# Nanobody variants against a MIP18 family-like domain-containing protein

Target sequence: MVKEEDVWNALRDVVDPEIGANLVDLGLIYEVRVDNGKDVYVKMTLTVPGCPLMNVLPAQVEERLKQLDGVGKITVQLTFDPPWSPDRMSEELRKLYGW

Starting nanobody, numbered sequentially along its chain: EVQLVESGGGVVQPGGSLRLSCAASGFAIRVGAMYWYRQAAGIERELIASIEGGDETYYVDSVKGRFTISRDNSENTMYLQMNSLRAEDTGLYYCARPKFPGSYPVDAGDEDNFYWGQGTLVTVSS

A model of the two together, with the target as the first chain:
Amino acid sequence: MVKEEDVWNALRDVVDPEIGANLVDLGLIYEVRVDNGKDVYVKMTLTVPGCPLMNVLPAQVEERLKQLDGVGKITVQLTFDPPWSPDRMSEELRKLYGW
Amino acid sequence: EVQLVESGGGVVQPGGSLRLSCAASGFAIRVGAMYWYRQAAGIERELIASIEGGDETYYVDSVKGRFTISRDNSENTMYLQMNSLRAEDTGLYYCARPKFPGSYPVDAGDEDNFYWGQGTLVTVSS
């Protein structure tokens, strides 16, 4: 049975190769939902629209989520509404970045 | 306060080697991108090497195979190992860092959106 916390923990394994920080700490994950204990929905963004990573990061998210035991259908939705901003980064990551 | 301090420049003969250092303070060098630029007399600064937060590297063709960018997270320092130096490598070498994620390098650099060091001089002469 897949729990929402299992999805969040898995997403911490996915790293933005330009920043070197995981997608959760970067604030790139807008929504996580688990239906029927197996079907996973993730809404995510990127730091800028049209980034070279537009096709890479969502695919890496899907590949990581496929490794969850008992996972069913995986939907990864990319959005830029609202646009990402540095304020979405975790406090710990902002400190490491020098803010 | 974010600061970048370059060192390791000097005078070297053609074919020689130098290792430049960029000591960083006010941020952790392991997150985000870092860049090396150089500026020869009378021309614009040029990007020569970069390292991303995920450790992917990029080099311009003129230095590829001769220069190696790296960083030491425990020392909070980036390096540029320069081998097989040529007279045309003479110039002032700067390290740089974008102030925000999502900023990308341009050939001459971005004065407003990057932090810059003061530069270290490399002279290659016989």

All structures and binding outcomes here came from computational prediction, not measurement.

## Backbone contacts and the aromatic patch

Trial 1 mutated nanobody glycine 53 to lysine in CDR2, where the glycine made a backbone-to-backbone hydrogen bond with target Glu18. The variant ranked lower than the starting design, which remained the template, the best design so far. No reliable pose emerged, but a long side chain may have crowded the two backbones apart.

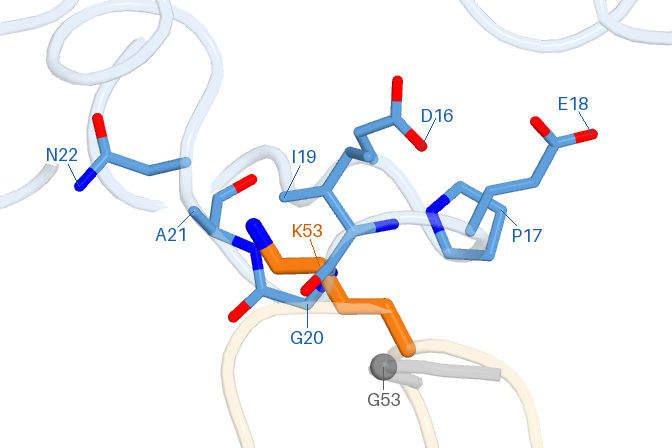
Glycine 53 to lysine, overlaid on the template pose near target Asp16 to Asn22, with the old residue gray, the new orange and the target blue. These views use one predicted model apiece and draw its polar contacts as dashes; the text follows the consensus of the predictions, so the two can differ.

Trial 2 changed CDR1 alanine 28 to tyrosine. The alanine lay against target Leu96, and their backbones shared a hydrogen bond. The mutation was predicted to be damaging. The complex was uncertain, perhaps because the ring was too bulky for this spot.

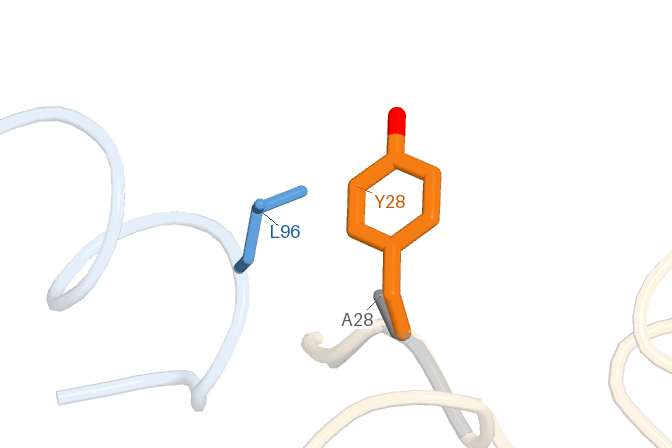
Alanine 28 to tyrosine beside target Leu96.

Trial 3 combined glycine 53 to threonine with glycine 54 to tryptophan. These glycines bonded to the backbones of target Glu18 and Pro17, respectively. The pair underperformed in silico and could not be placed confidently. Either side chain might have distorted CDR2.

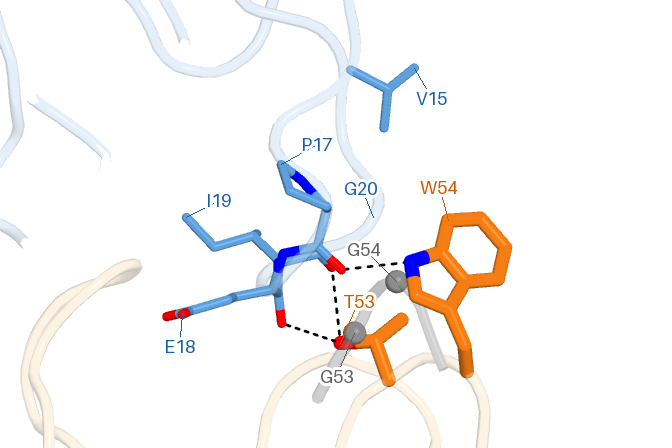
Glycine 53 to threonine and glycine 54 to tryptophan near target Pro17 and Glu18.

In trial 4, the mutation was glycine 32 to asparagine, at a CDR1 position hydrogen-bonded to the backbone of target Ile19. It ranked lower, with no dependable pose. The added amide possibly obstructed the close approach that backbone pairing requires.

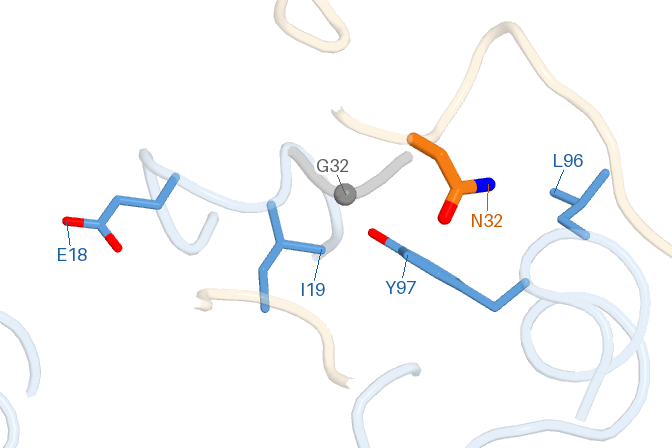
Glycine 32 to asparagine among target Glu18, Ile19, Leu96 and Tyr97.

Trial 5 returned to the backbone partner of target Glu18, changing glycine 53 to valine. The template outperformed this variant in silico. Its contacts were unresolved, but a hydrophobic residue faring poorly alongside lysine suggested a problem of space or backbone shape rather than charge.

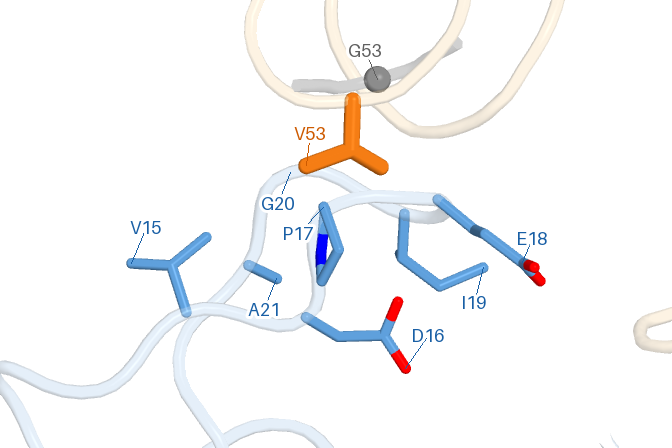
Glycine 53 to valine, overlaid on the template pose near target Pro17, Glu18 and Ile19.

Trial 6 mutated CDR3 proline 101 to tyrosine. The proline nestled among target Ile19, Trp84, Tyr97 and Trp99. This change was predicted to be damaging, and the pose was doubtful. A compact, rigid ring probably fitted the aromatic patch better than a large one.

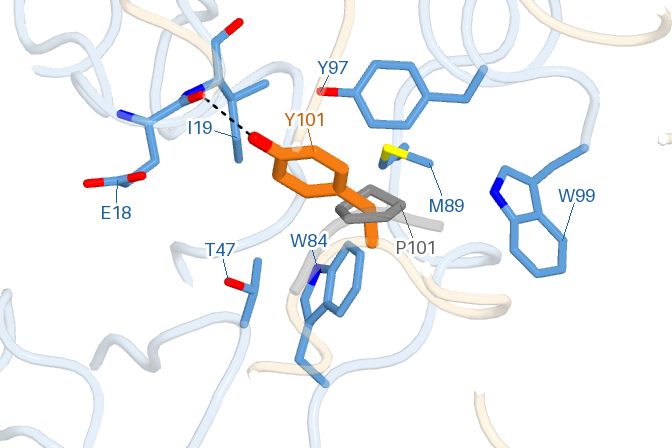
Proline 101 to tyrosine near target Ile19, Trp84, Tyr97 and Trp99.

## The helix around target Leu96 and the neighboring loop

Trial 7 paired alanine 28 to serine with valine 31 to isoleucine. Ala28 touched and backbone-bonded to target Leu96, while Val31 rested on target Leu96 and Tyr97. The variant ranked higher and became the template. Ser28 kept the alanine's contacts, Ile31 additionally reached target Leu93, and nanobody Tyr104 lost contact with target Glu18. Fuller hydrophobic coverage of the helix was a plausible reason, although neither mutation was tested alone.

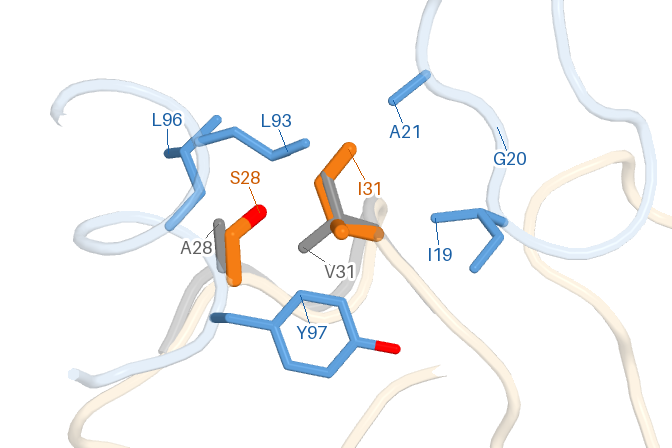
Alanine 28 to serine and valine 31 to isoleucine beside target Leu93, Leu96 and Tyr97.

Trial 8 changed glycine 32 to tyrosine at the backbone link to target Ile19. It ranked far lower than the new template and gave no trustworthy complex. As with asparagine, there seemed to be too little room for the side chain.

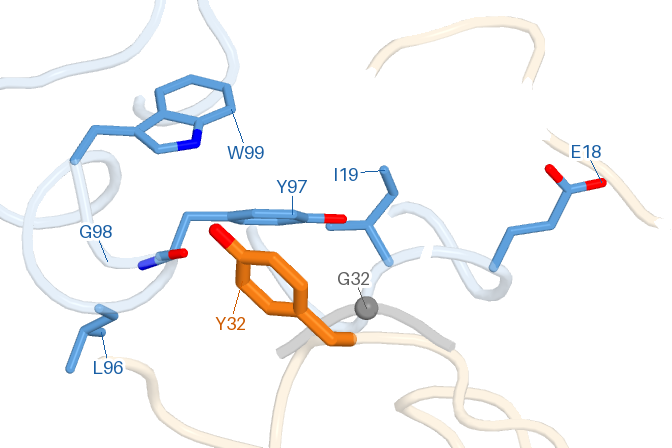
Glycine 32 to tyrosine, overlaid on the template pose near target Ile19 and Tyr97.

Trial 9 mutated glycine 32 to aspartate and glycine 54 to proline, altering the backbone partners of target Ile19 and Pro17. Together they were predicted to be severely damaging. The arrangement was unresolved. Aspartate might have been crowded or repelled by the acidic target loop, and proline might have bent CDR2.

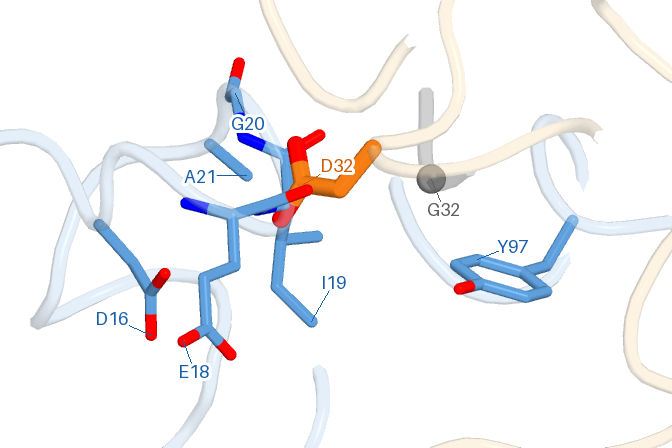
Glycine 32 to aspartate, overlaid on the template pose near target Asp16, Glu18 and Ile19.

Trial 10 changed CDR3 proline 98 to arginine, at a position with no consistent target contact. The variant outperformed the template in silico and replaced it. Nanobody Arg98 formed a backbone hydrogen bond to target Tyr97, and nanobody Arg97 gained a bond to that tyrosine's backbone. Nanobody Pro101 lost contact with target Ile19. Removing proline may have freed the loop to make these bonds, so the benefit need not have come from charge.

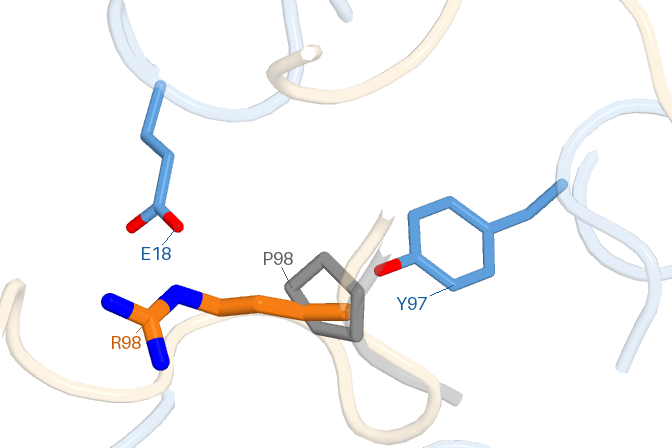
Proline 98 to arginine near target Glu18 and Tyr97.

In trial 11, isoleucine 31 to lysine altered the residue lying across target Leu93, Leu96 and Tyr97. It underperformed by a wide margin in silico. No credible pose was obtained, but burying a charge against this hydrophobic face was probably costly.

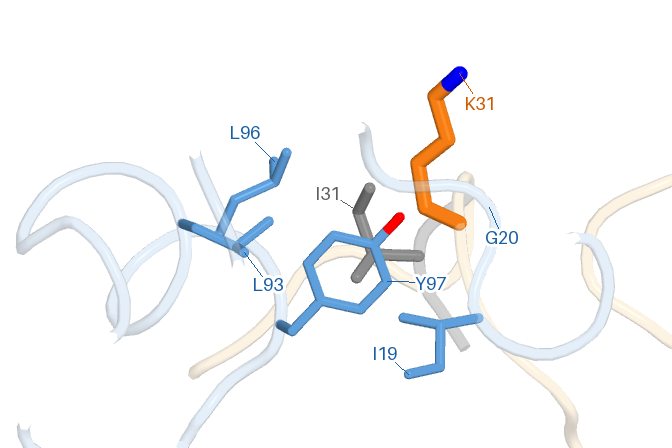
Isoleucine 31 to lysine beside target Leu93, Leu96 and Tyr97.

## Around target Glu18, Val48 and Tyr97

Trial 12 combined glutamate 52 to leucine in CDR2 with phenylalanine 100 to isoleucine in CDR3. The glutamate touched target Glu18, and the phenylalanine lay against target Pro86 and Trp99. The pair was predicted to be tolerated, ranking about level, and was not kept. Leu52 contacted target Pro17 and Glu18, whereas Ile100 only grazed target Trp84, Tyr97 and Trp99. Nanobody Pro101 regained target Ile19 and made a backbone hydrogen bond to target Thr47. Nanobody Gly102 made one to target Glu18, while nanobody Tyr104 left target Val48. Gains and losses may have cancelled.

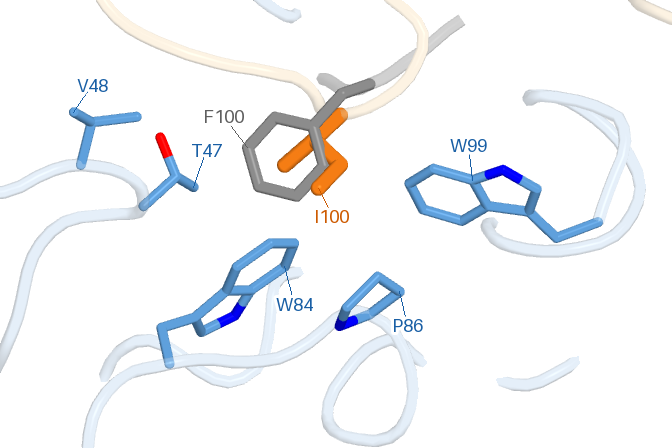
Phenylalanine 100 to isoleucine near target Trp84, Pro86 and Trp99.

Trial 13 mutated glycine 53 to serine, again at the backbone bond to target Glu18. The variant ranked far lower, and its placement was uncertain. With even a small side chain disfavored, the position appeared to need glycine's minimal size or unusual backbone freedom.

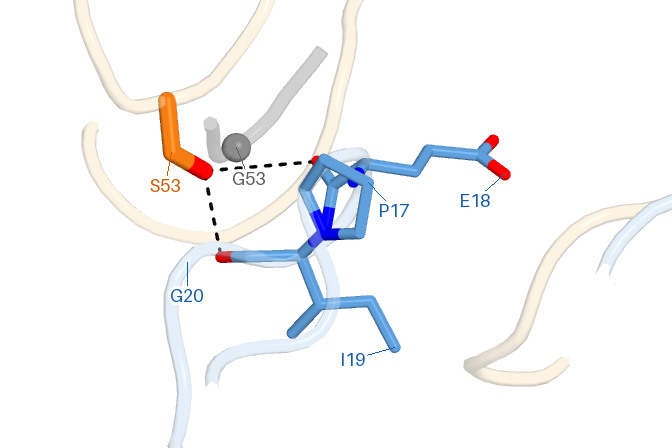
Glycine 53 to serine beside target Pro17 to Gly20.

Trial 14 changed CDR3 serine 103 to histidine. The serine only brushed target Glu18 and Val48. Predicted to be advantageous, the mutation was carried forward. His103 made backbone hydrogen bonds to target Glu18 and Thr47, added a side-chain bond to Glu18, and lay against target Glu18, Cys51 and Leu53. Its polar ring likely filled unused space while offering the carboxylate a partner.

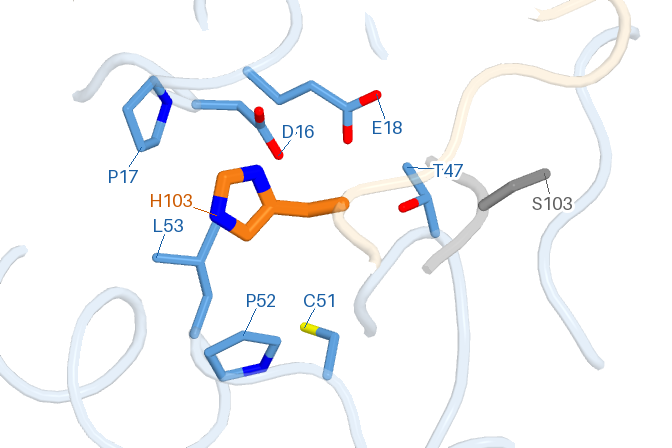
Serine 103 to histidine, with the earlier nanobody overlaid on the new pose, near target Glu18, Thr47, Cys51 and Leu53.

Trial 15 paired serine 28 to alanine with tyrosine 104 to serine. Ser28 touched and backbone-bonded to target Leu96, and Tyr104 leaned on target Val48. The ranking was essentially unchanged, so the template stayed. Ala28 preserved both Leu96 contacts, and Ser104 made a backbone hydrogen bond to target Glu18. That bond perhaps offset losses at nanobody His103, which gave up its side-chain bond to Glu18 and its contact with target Leu53.

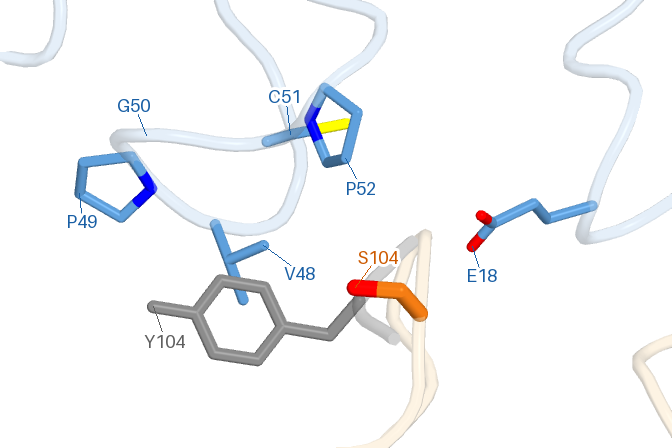
Tyrosine 104 to serine near target Glu18 and Val48.

Trial 16 mutated isoleucine 31 to glutamate and arginine 97 to threonine. The isoleucine covered target Leu93, Leu96 and Tyr97, while the arginine rested on that tyrosine and bonded to its backbone. This variant greatly underperformed in silico and lacked a reliable pose. Charge against the helix, loss of the arginine's reach, or both could have been responsible.

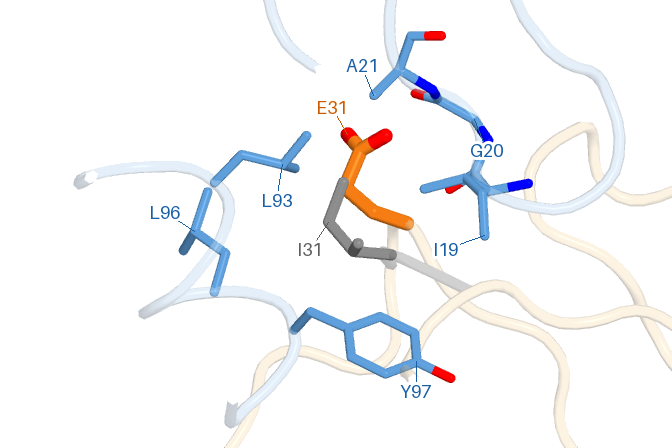
Isoleucine 31 to glutamate, overlaid on the template pose near target Leu93, Leu96 and Tyr97.

## The whole interface

The best design came from trial 14 and carried alanine 28 to serine, valine 31 to isoleucine, proline 98 to arginine and serine 103 to histidine. It ranked far higher than the start, and its interface was predicted with moderate confidence.

Final nanobody: EVQLVESGGGVVQPGGSLRLSCAASGFSIRIGAMYWYRQAAGIERELIASIEGGDETYYVDSVKGRFTISRDNSENTMYLQMNSLRAEDTGLYYCARRKFPGHYPVDAGDEDNFYWGQGTLVTVSS

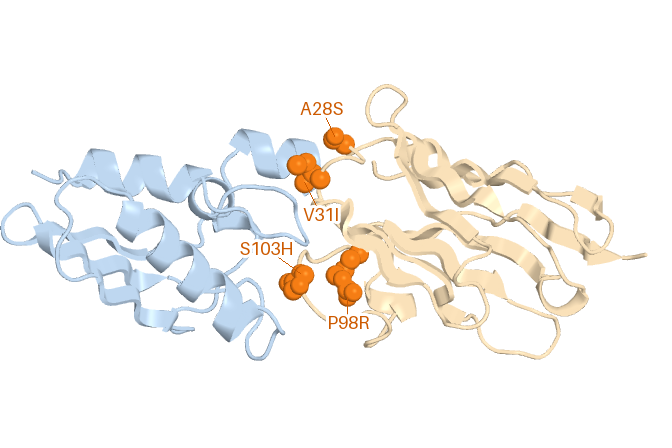
The final complex, with the target pale blue, the nanobody pale orange and side chains differing from the start as orange spheres.

Along the target's Pro17 to Ile19 loop, the predictions favored backbone pairing through nanobody glycines 32, 53 and 54, although position 54 was never changed alone. On the target helix, they favored a small residue at nanobody position 28, hydrophobic isoleucine at 31, and hydrogen bonds to target Tyr97 from nanobody Arg97 and the Arg98 backbone. Further along CDR3, compact Pro101 suited the aromatic patch, and His103 supplied both packing and hydrogen bonds around target Glu18. Nanobody positions 52, 100 and 104 tolerated change in the pairs tried. The predictions argued against side chains on the three glycines, bulky rings at 28 or 101, charge at 31 and proline at 98.